# Nanobody mutations against Protein NrdI

The target is Protein NrdI: MIPIYFYSSGTGNTLKLAEKLDRPVIRIPIRQDDPLPVPDGPFVLMVPTYGDGNGRGIVPKRVIHFLNDPENRKYLRGVVGTGNRNFGTLFCQAARIVAQKCGVPVLHMAELAGTAADVRAINDILARL

The binder starts as this nanobody (VHH): EVQLVESGGGLVQPGGSLRLSCAASGFSFSGYSMSWVRQAPGKGLEWIGRINLFGDAAYNPSLKSLVTISRDNSKNTLYLQMNSLRAEDTATYYCARNKFSFDVSDDNVLDYWGQGTTVTVSS

This is the structural model for those sequences.
Amino acid sequence: MIPIYFYSSGTGNTLKLAEKLDRPVIRIPIRQDDPLPVPDGPFVLMVPTYGDGNGRGIVPKRVIHFLNDPENRKYLRGVVGTGNRNFGTLFCQAARIVAQKCGVPVLHMAELAGTAADVRAINDILARL
Amino acid sequence: EVQLVESGGGLVQPGGSLRLSCAASGFSFSGYSMSWVRQAPGKGLEWIGRINLFGDAAYNPSLKSLVTISRDNSKNTLYLQMNSLRAEDTATYYCARNKFSFDVSDDNVLDYWGQGTTVTVSS
């Protein structure tokens, strides 16, 4: 069963979505002095986009540091995005950037903490990986 | 130390085929996209193509019918298969590593290069 590694800060919506999923979930911690998790097999990343008004720093720095390690990147199989539709064209932009840079698909996009339909879609997609 | 060593170059007749290899060491090969680039005598660099971590390749459209890029992560080796070679394919062929970065200015940067292997297509 492929785990989800996720980042969540601010409102905690991504944490709330992660808690609804029928699979292992591992948090990428916010604090710089907390150690990053180390994947030992295939995984999916769940990453939020927070609006900063100018499009800079869209991917959370902890996620960048996690993926800068090529031993982690080789296990990435896809990205699930979370976001707020009030950000317009920036909706789930962090997931799109990670997917492009790492050469993996965006598997699903959910607004905020997600709906029951989002949970079913994510669980179904990941079961097929 | 990052090292990329090309091999398999040499003299080949027009219409012939050749497979180049690039042995990688000193870094986590399976975690990087890799590129092939060539330079004909007296000409500029010409990008041939790139292969991502999972074996999906993208090619220079003018060359895509002539070349196939593959990789074997278990052997830390990148390959370039060339077919139906012509005199204009005479060049030094370089293996290069794509830089991994979330900075958009780095999207096309090749941060380490091999010394190259020379292919001469001549009768």

Residues are numbered sequentially along each chain, not by an antibody scheme. The site on NrdI combines a hydrophobic patch on helices (I64, L67, I97, V98), a largely polar stretch from N68 to K74, and the region from K101 into the loop at V104. The nanobody's CDR1 loop sets S28, G31 and Y32 against the polar stretch. In CDR2, L53 and L54 meet target R73 and V104, respectively. CDR3 puts F102 on the hydrophobic patch and F100 beside it, while its D107 forms a salt bridge with target K101. All structures and outcomes here are computed predictions, and real binding may differ.

Each mutant is built on, and compared with, the best design so far, called the template.

1. What happens when G31D and F54D bring negative charges into CDR1 and CDR2? Computed binding goes down sharply. No reliable complex is predicted, so we must reason from the template, where the G31 backbone hydrogen-bonds to target R73 and F54 rests on target V104. Aspartate may crowd the first contact and is a poor partner for valine, but either mutation could be responsible.

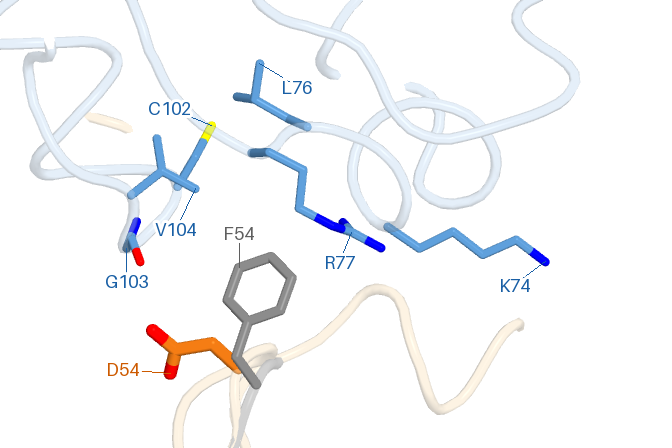
F54D overlaid on the template's pose near target R77 and V104, with the old side chain gray, the new one orange and target residues blue. These views use one predicted model apiece and draw its polar contacts as dashes; the text follows the consensus of the predictions, so the two can differ.

2. How about S30W in CDR1 together with L53E in CDR2? This mutant ranks far worse. S30 only grazes target K74, whereas L53 lies against target R73, and the new residues cannot be placed with confidence. Glutamate might seem a natural match for arginine, but leucine may be using that side chain's nonpolar stem. The bulk of tryptophan is another possible cause.

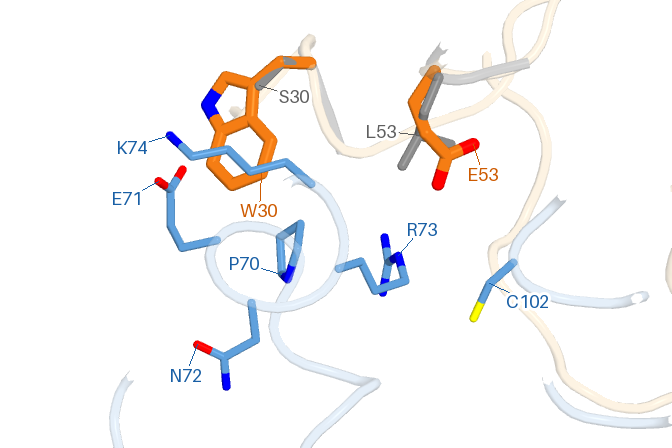
S30W and L53E laid onto the template's pose, with target R73 and K74.

3. What if S33L and F54L place a leucine in each of those loops? Computed binding goes up greatly, and this becomes the template. S33 has no lasting contact, but L33 brushes target K101, C102 and G103. L54 keeps target V104 and adds R77, while the nanobody's N52 now meets target G103 and hydrogen-bonds to its backbone. The leucines may seat the binder more snugly against this loop, though their contributions cannot be separated.

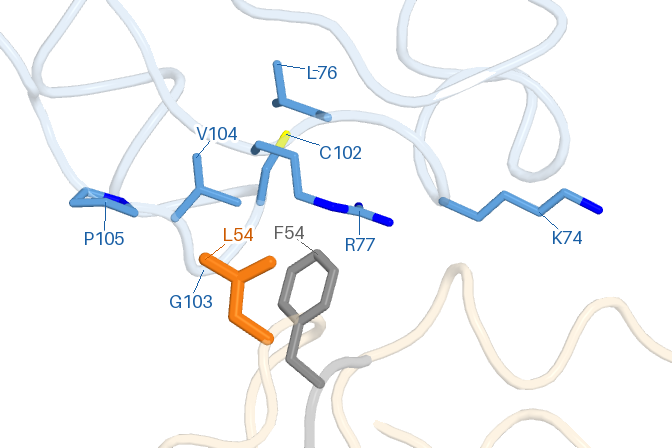
F54L among target R77, G103, V104 and P105.

4. Within CDR1, what do S28L and L33A do? The pair underperforms in silico. L28 touches target P70, E71 and K74, but lacks the hydrogen bond that serine makes to E71. A33 loses leucine's light contact with target K101 through G103. Either loss could outweigh the extra reach at position 28.

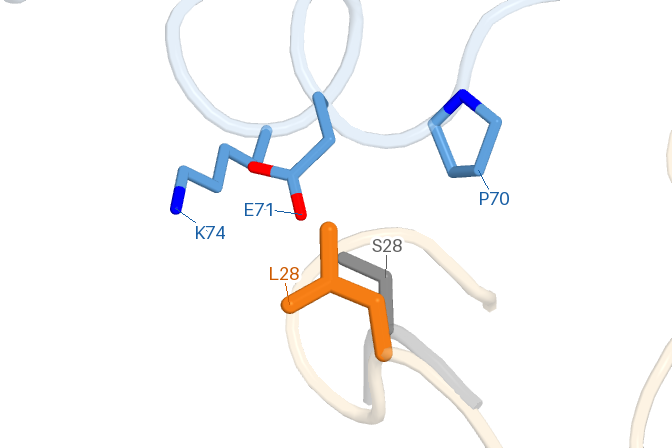
S28L beside target P70, E71 and K74.

5. Suppose S30R adds a positive charge while L54F restores the aromatic ring? The combination is predicted to be very damaging. R30 presses on target K74, which serine only skims, but also comes near the like charge of target R77. F54 keeps target R77 while trading V104 for P105, and the nanobody's L53 loses target R73. Repulsion and a shifted CDR2 are both plausible explanations.

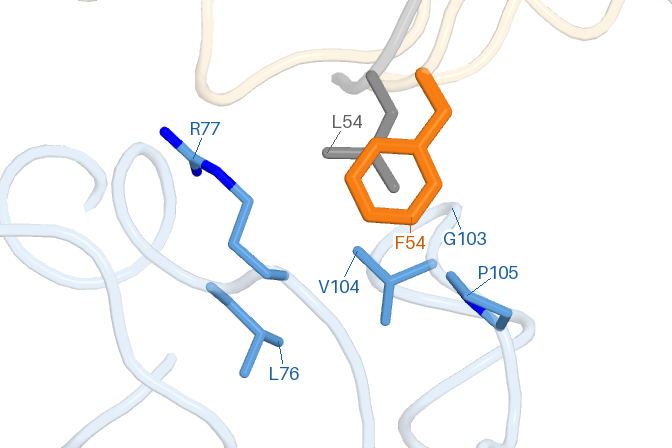
L54F with target R77, V104 and P105.

6. Where do G31W in CDR1 and F102Q in CDR3 take us? To a mutant that ranks far worse, with no trustworthy bound arrangement. In the template, F102 nestles among target I64, L67, I97, V98 and K101, a mostly oily surface that polar glutamine should suit poorly. Tryptophan may also obstruct the approach of the CDR1 backbone to target R73.

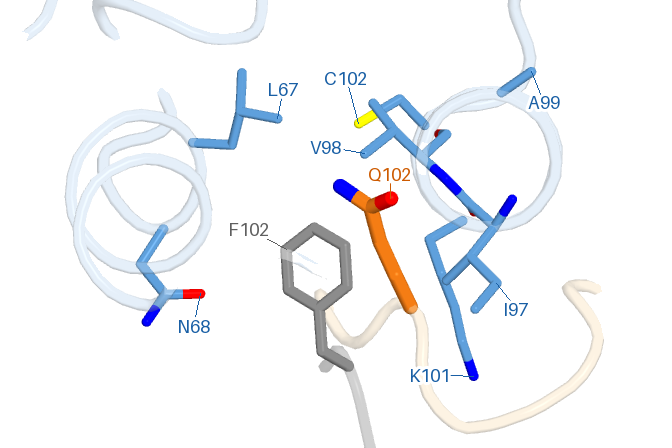
F102Q overlaid on the template's pose, with target L67, I97, V98 and K101.

7. What comes of replacing both CDR3 phenylalanines, through F100H and F102L? Computed binding falls steeply. The template's F100 lies against target N68, R73, K101 and C102, next to the patch covered by F102, but the mutant's contacts are too uncertain to read. Leucine keeps the hydrophobic character and histidine keeps a ring, so the result suggests that such partial resemblance is insufficient at one or both positions.

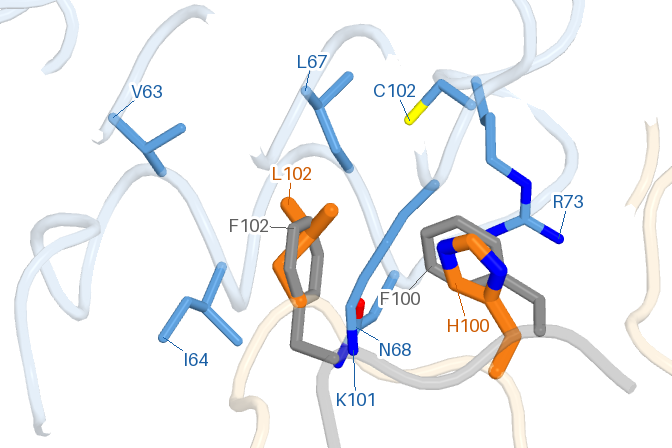
F100H and F102L near target I64, L67, R73 and K101.

8. And G31Y with F102R? This pair underperforms badly in silico, yielding no dependable placement. Arginine would bring a charge to the target's hydrophobic patch in place of phenylalanine, and tyrosine adds bulk where the glycine backbone bonds to target R73. Either could disrupt the interface.

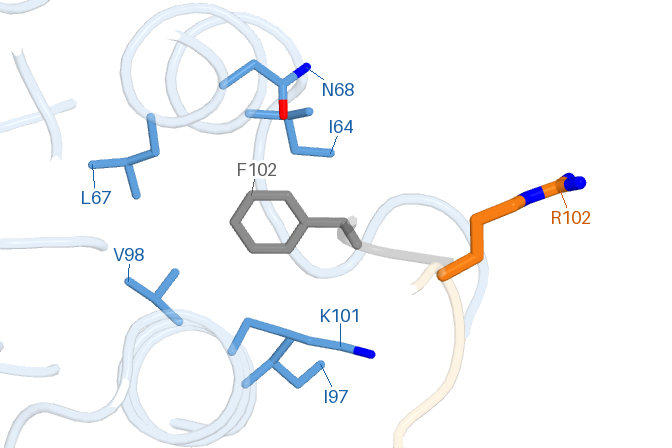
F102R laid onto the template's pose, with target I64, L67, I97 and V98.

9. What does a single added methyl group do in S28T? The mutant ranks better and takes over as the template. Threonine retains serine's hydroxyl, its hydrogen bond to target E71 and its contact with target P70, and now also packs against E71. Set beside the earlier leucine, this suggests that extra packing helps here provided the hydrogen bond survives.

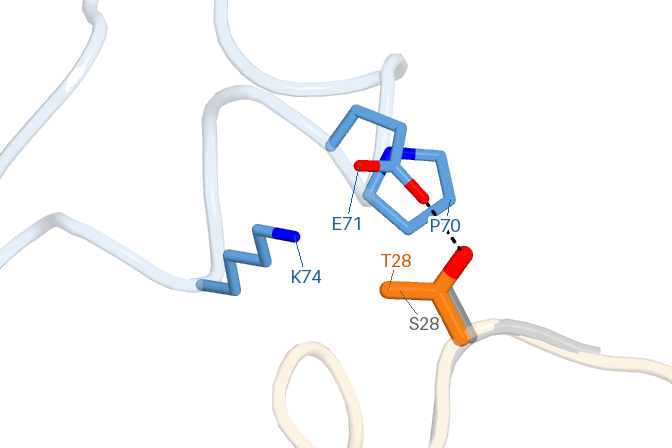
S28T next to target P70, E71 and K74.

10. How does CDR3 respond to F100S and F102R? Together they are predicted to be severely damaging. No convincing complex emerges to show new contacts. Serine would cover much less of the surface around target R73 and K101 than F100 does, and arginine again seems ill matched to target I64, L67, I97 and V98.

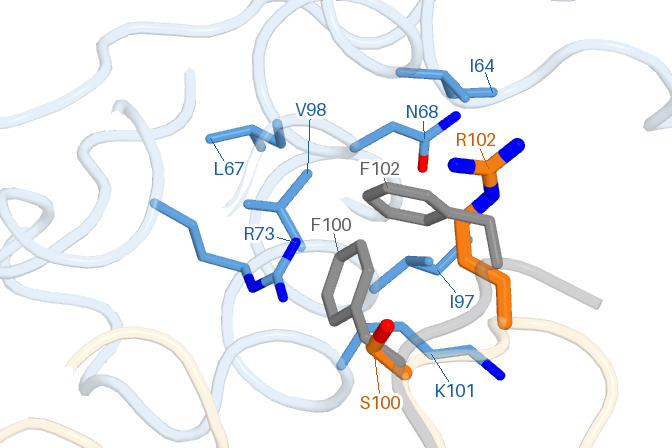
F100S and F102R overlaid on the template's pose, with target L67, R73, V98 and K101.

11. What should we expect from N52T in CDR2 and F100P in CDR3? They are predicted to be tolerated: the rank is about the same, and the template stays. T52 still touches target G103 but lacks asparagine's hydrogen bond. P100 keeps target R73 and K101 while giving up N68 and C102. Elsewhere, binder F102 loses target I97 and binder D107 loses its salt bridge. In return, binder L33 and F102 settle against target C102, and the backbone of binder S101 hydrogen-bonds to target K101. These gains may offset the losses, so a phenylalanine at 100 appears replaceable in this setting.

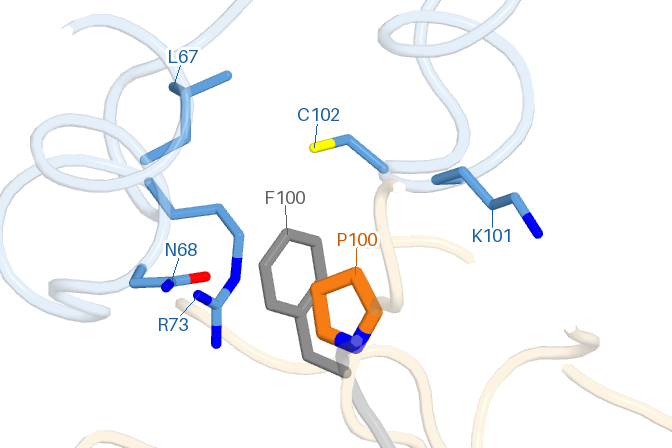
F100P with target N68, R73, K101 and C102.

12. How do two aliphatic substitutions, G31L and F100I, fare? They rank far worse, and the binder's position becomes uncertain. Isoleucine may fit poorly where F100 meets target R73 and K101. Yet position 100 can accept proline, which casts some suspicion on leucine disturbing glycine's backbone bond to target R73. This pair cannot settle the matter.

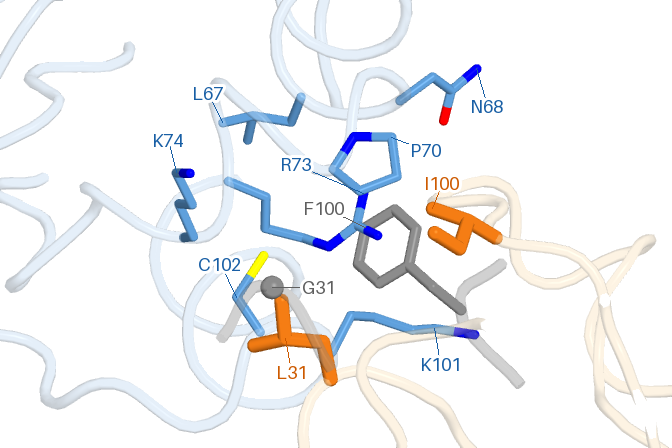
G31L and F100I near target P70, R73 and K101.

13. What does one added hydroxyl do in F102Y? Computed binding goes down by a wide margin. Tyrosine still reaches target I64 and K101, but loses phenylalanine's contacts with target L67, I97 and V98. Here the cost belongs to a single mutation. A hydroxyl is expensive to bury without a hydrogen-bond partner, which probably keeps the ring from settling into the patch.

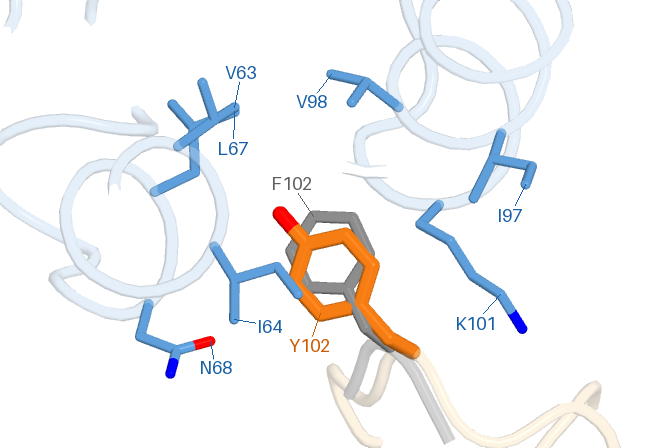
F102Y among target I64, L67, I97, V98 and K101.

14. What about the CDR1 neighbours G31K and Y32L? In silico, the mutant underperforms heavily and gives no credible docking geometry. Lysine would put a positive charge near target R73, glycine's hydrogen-bond partner, while leucine removes the ring that lies on target P70. Every mutant replacing G31 ranks far worse, although each carries another mutation too.

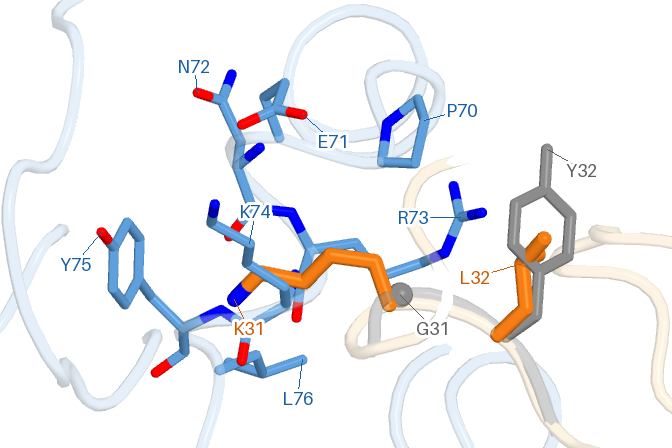
G31K and Y32L laid onto the template's pose, with target P70, R73 and K74.

15. What follows from Y32F in CDR1 and N52S in CDR2? This mutant outperforms the template in silico and replaces it. F32 rests on target P70 as tyrosine does, and S52 preserves both asparagine's packing against target G103 and the hydrogen bond to its backbone. These unchanged contacts do not explain the gain, and neither mutation can claim it alone.

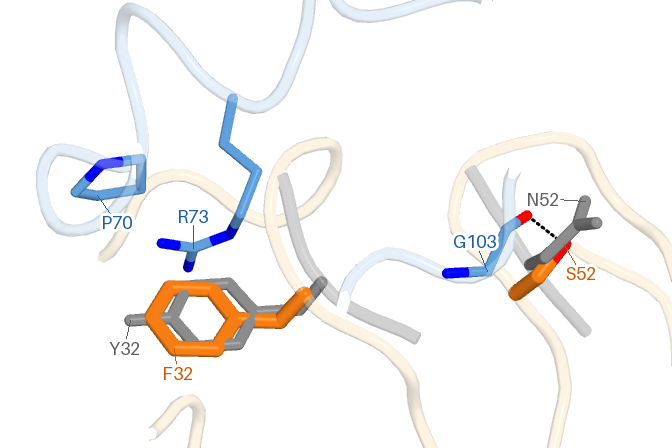
Y32F and N52S with target P70, R73 and G103.

The best design overall carries S28T, Y32F, S33L, N52S and F54L. It ranks far better than the start, with a confidently predicted interface.

Its sequence is: EVQLVESGGGLVQPGGSLRLSCAASGFTFSGFLMSWVRQAPGKGLEWIGRISLLGDAAYNPSLKSLVTISRDNSKNTLYLQMNSLRAEDTATYYCARNKFSFDVSDDNVLDYWGQGTTVTVSS

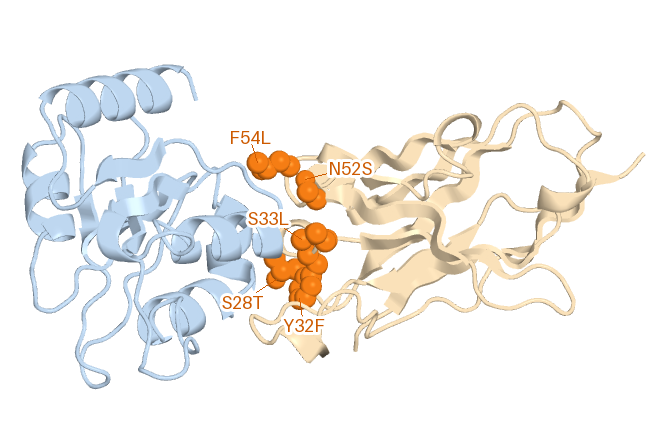
The whole final complex, with the target pale blue, the binder pale orange and side chains that differ from the start as orange spheres.

So what does NrdI want from a binder? Most clearly, the predictions favor phenylalanine at binder position 102, covering target I64, L67, I97 and V98, where even tyrosine is costly. Beside it, binder F100 covers target R73 and K101 and binder D107 pairs with that lysine, although a rearranged interface with proline at 100 ranks similarly.

In CDR1, they favor threonine at 28 to hydrogen-bond with target E71, glycine at 31 for the backbone bond to target R73, an aromatic ring at 32 against target P70, and leucine at 33 against target C102. In CDR2, they favor a small hydrogen-bonding residue at 52 for the target's G103 backbone, leucine at 53 against target R73 and C102, and leucine at 54 against target R77 and V104.

The predictions argue against polar or charged groups at binder position 102, larger residues at 31, acids at 53 or 54, and a positive charge near target R77. Only S28T and F102Y are tested alone, so the other preferences are inferences from paired mutations and modelled contacts.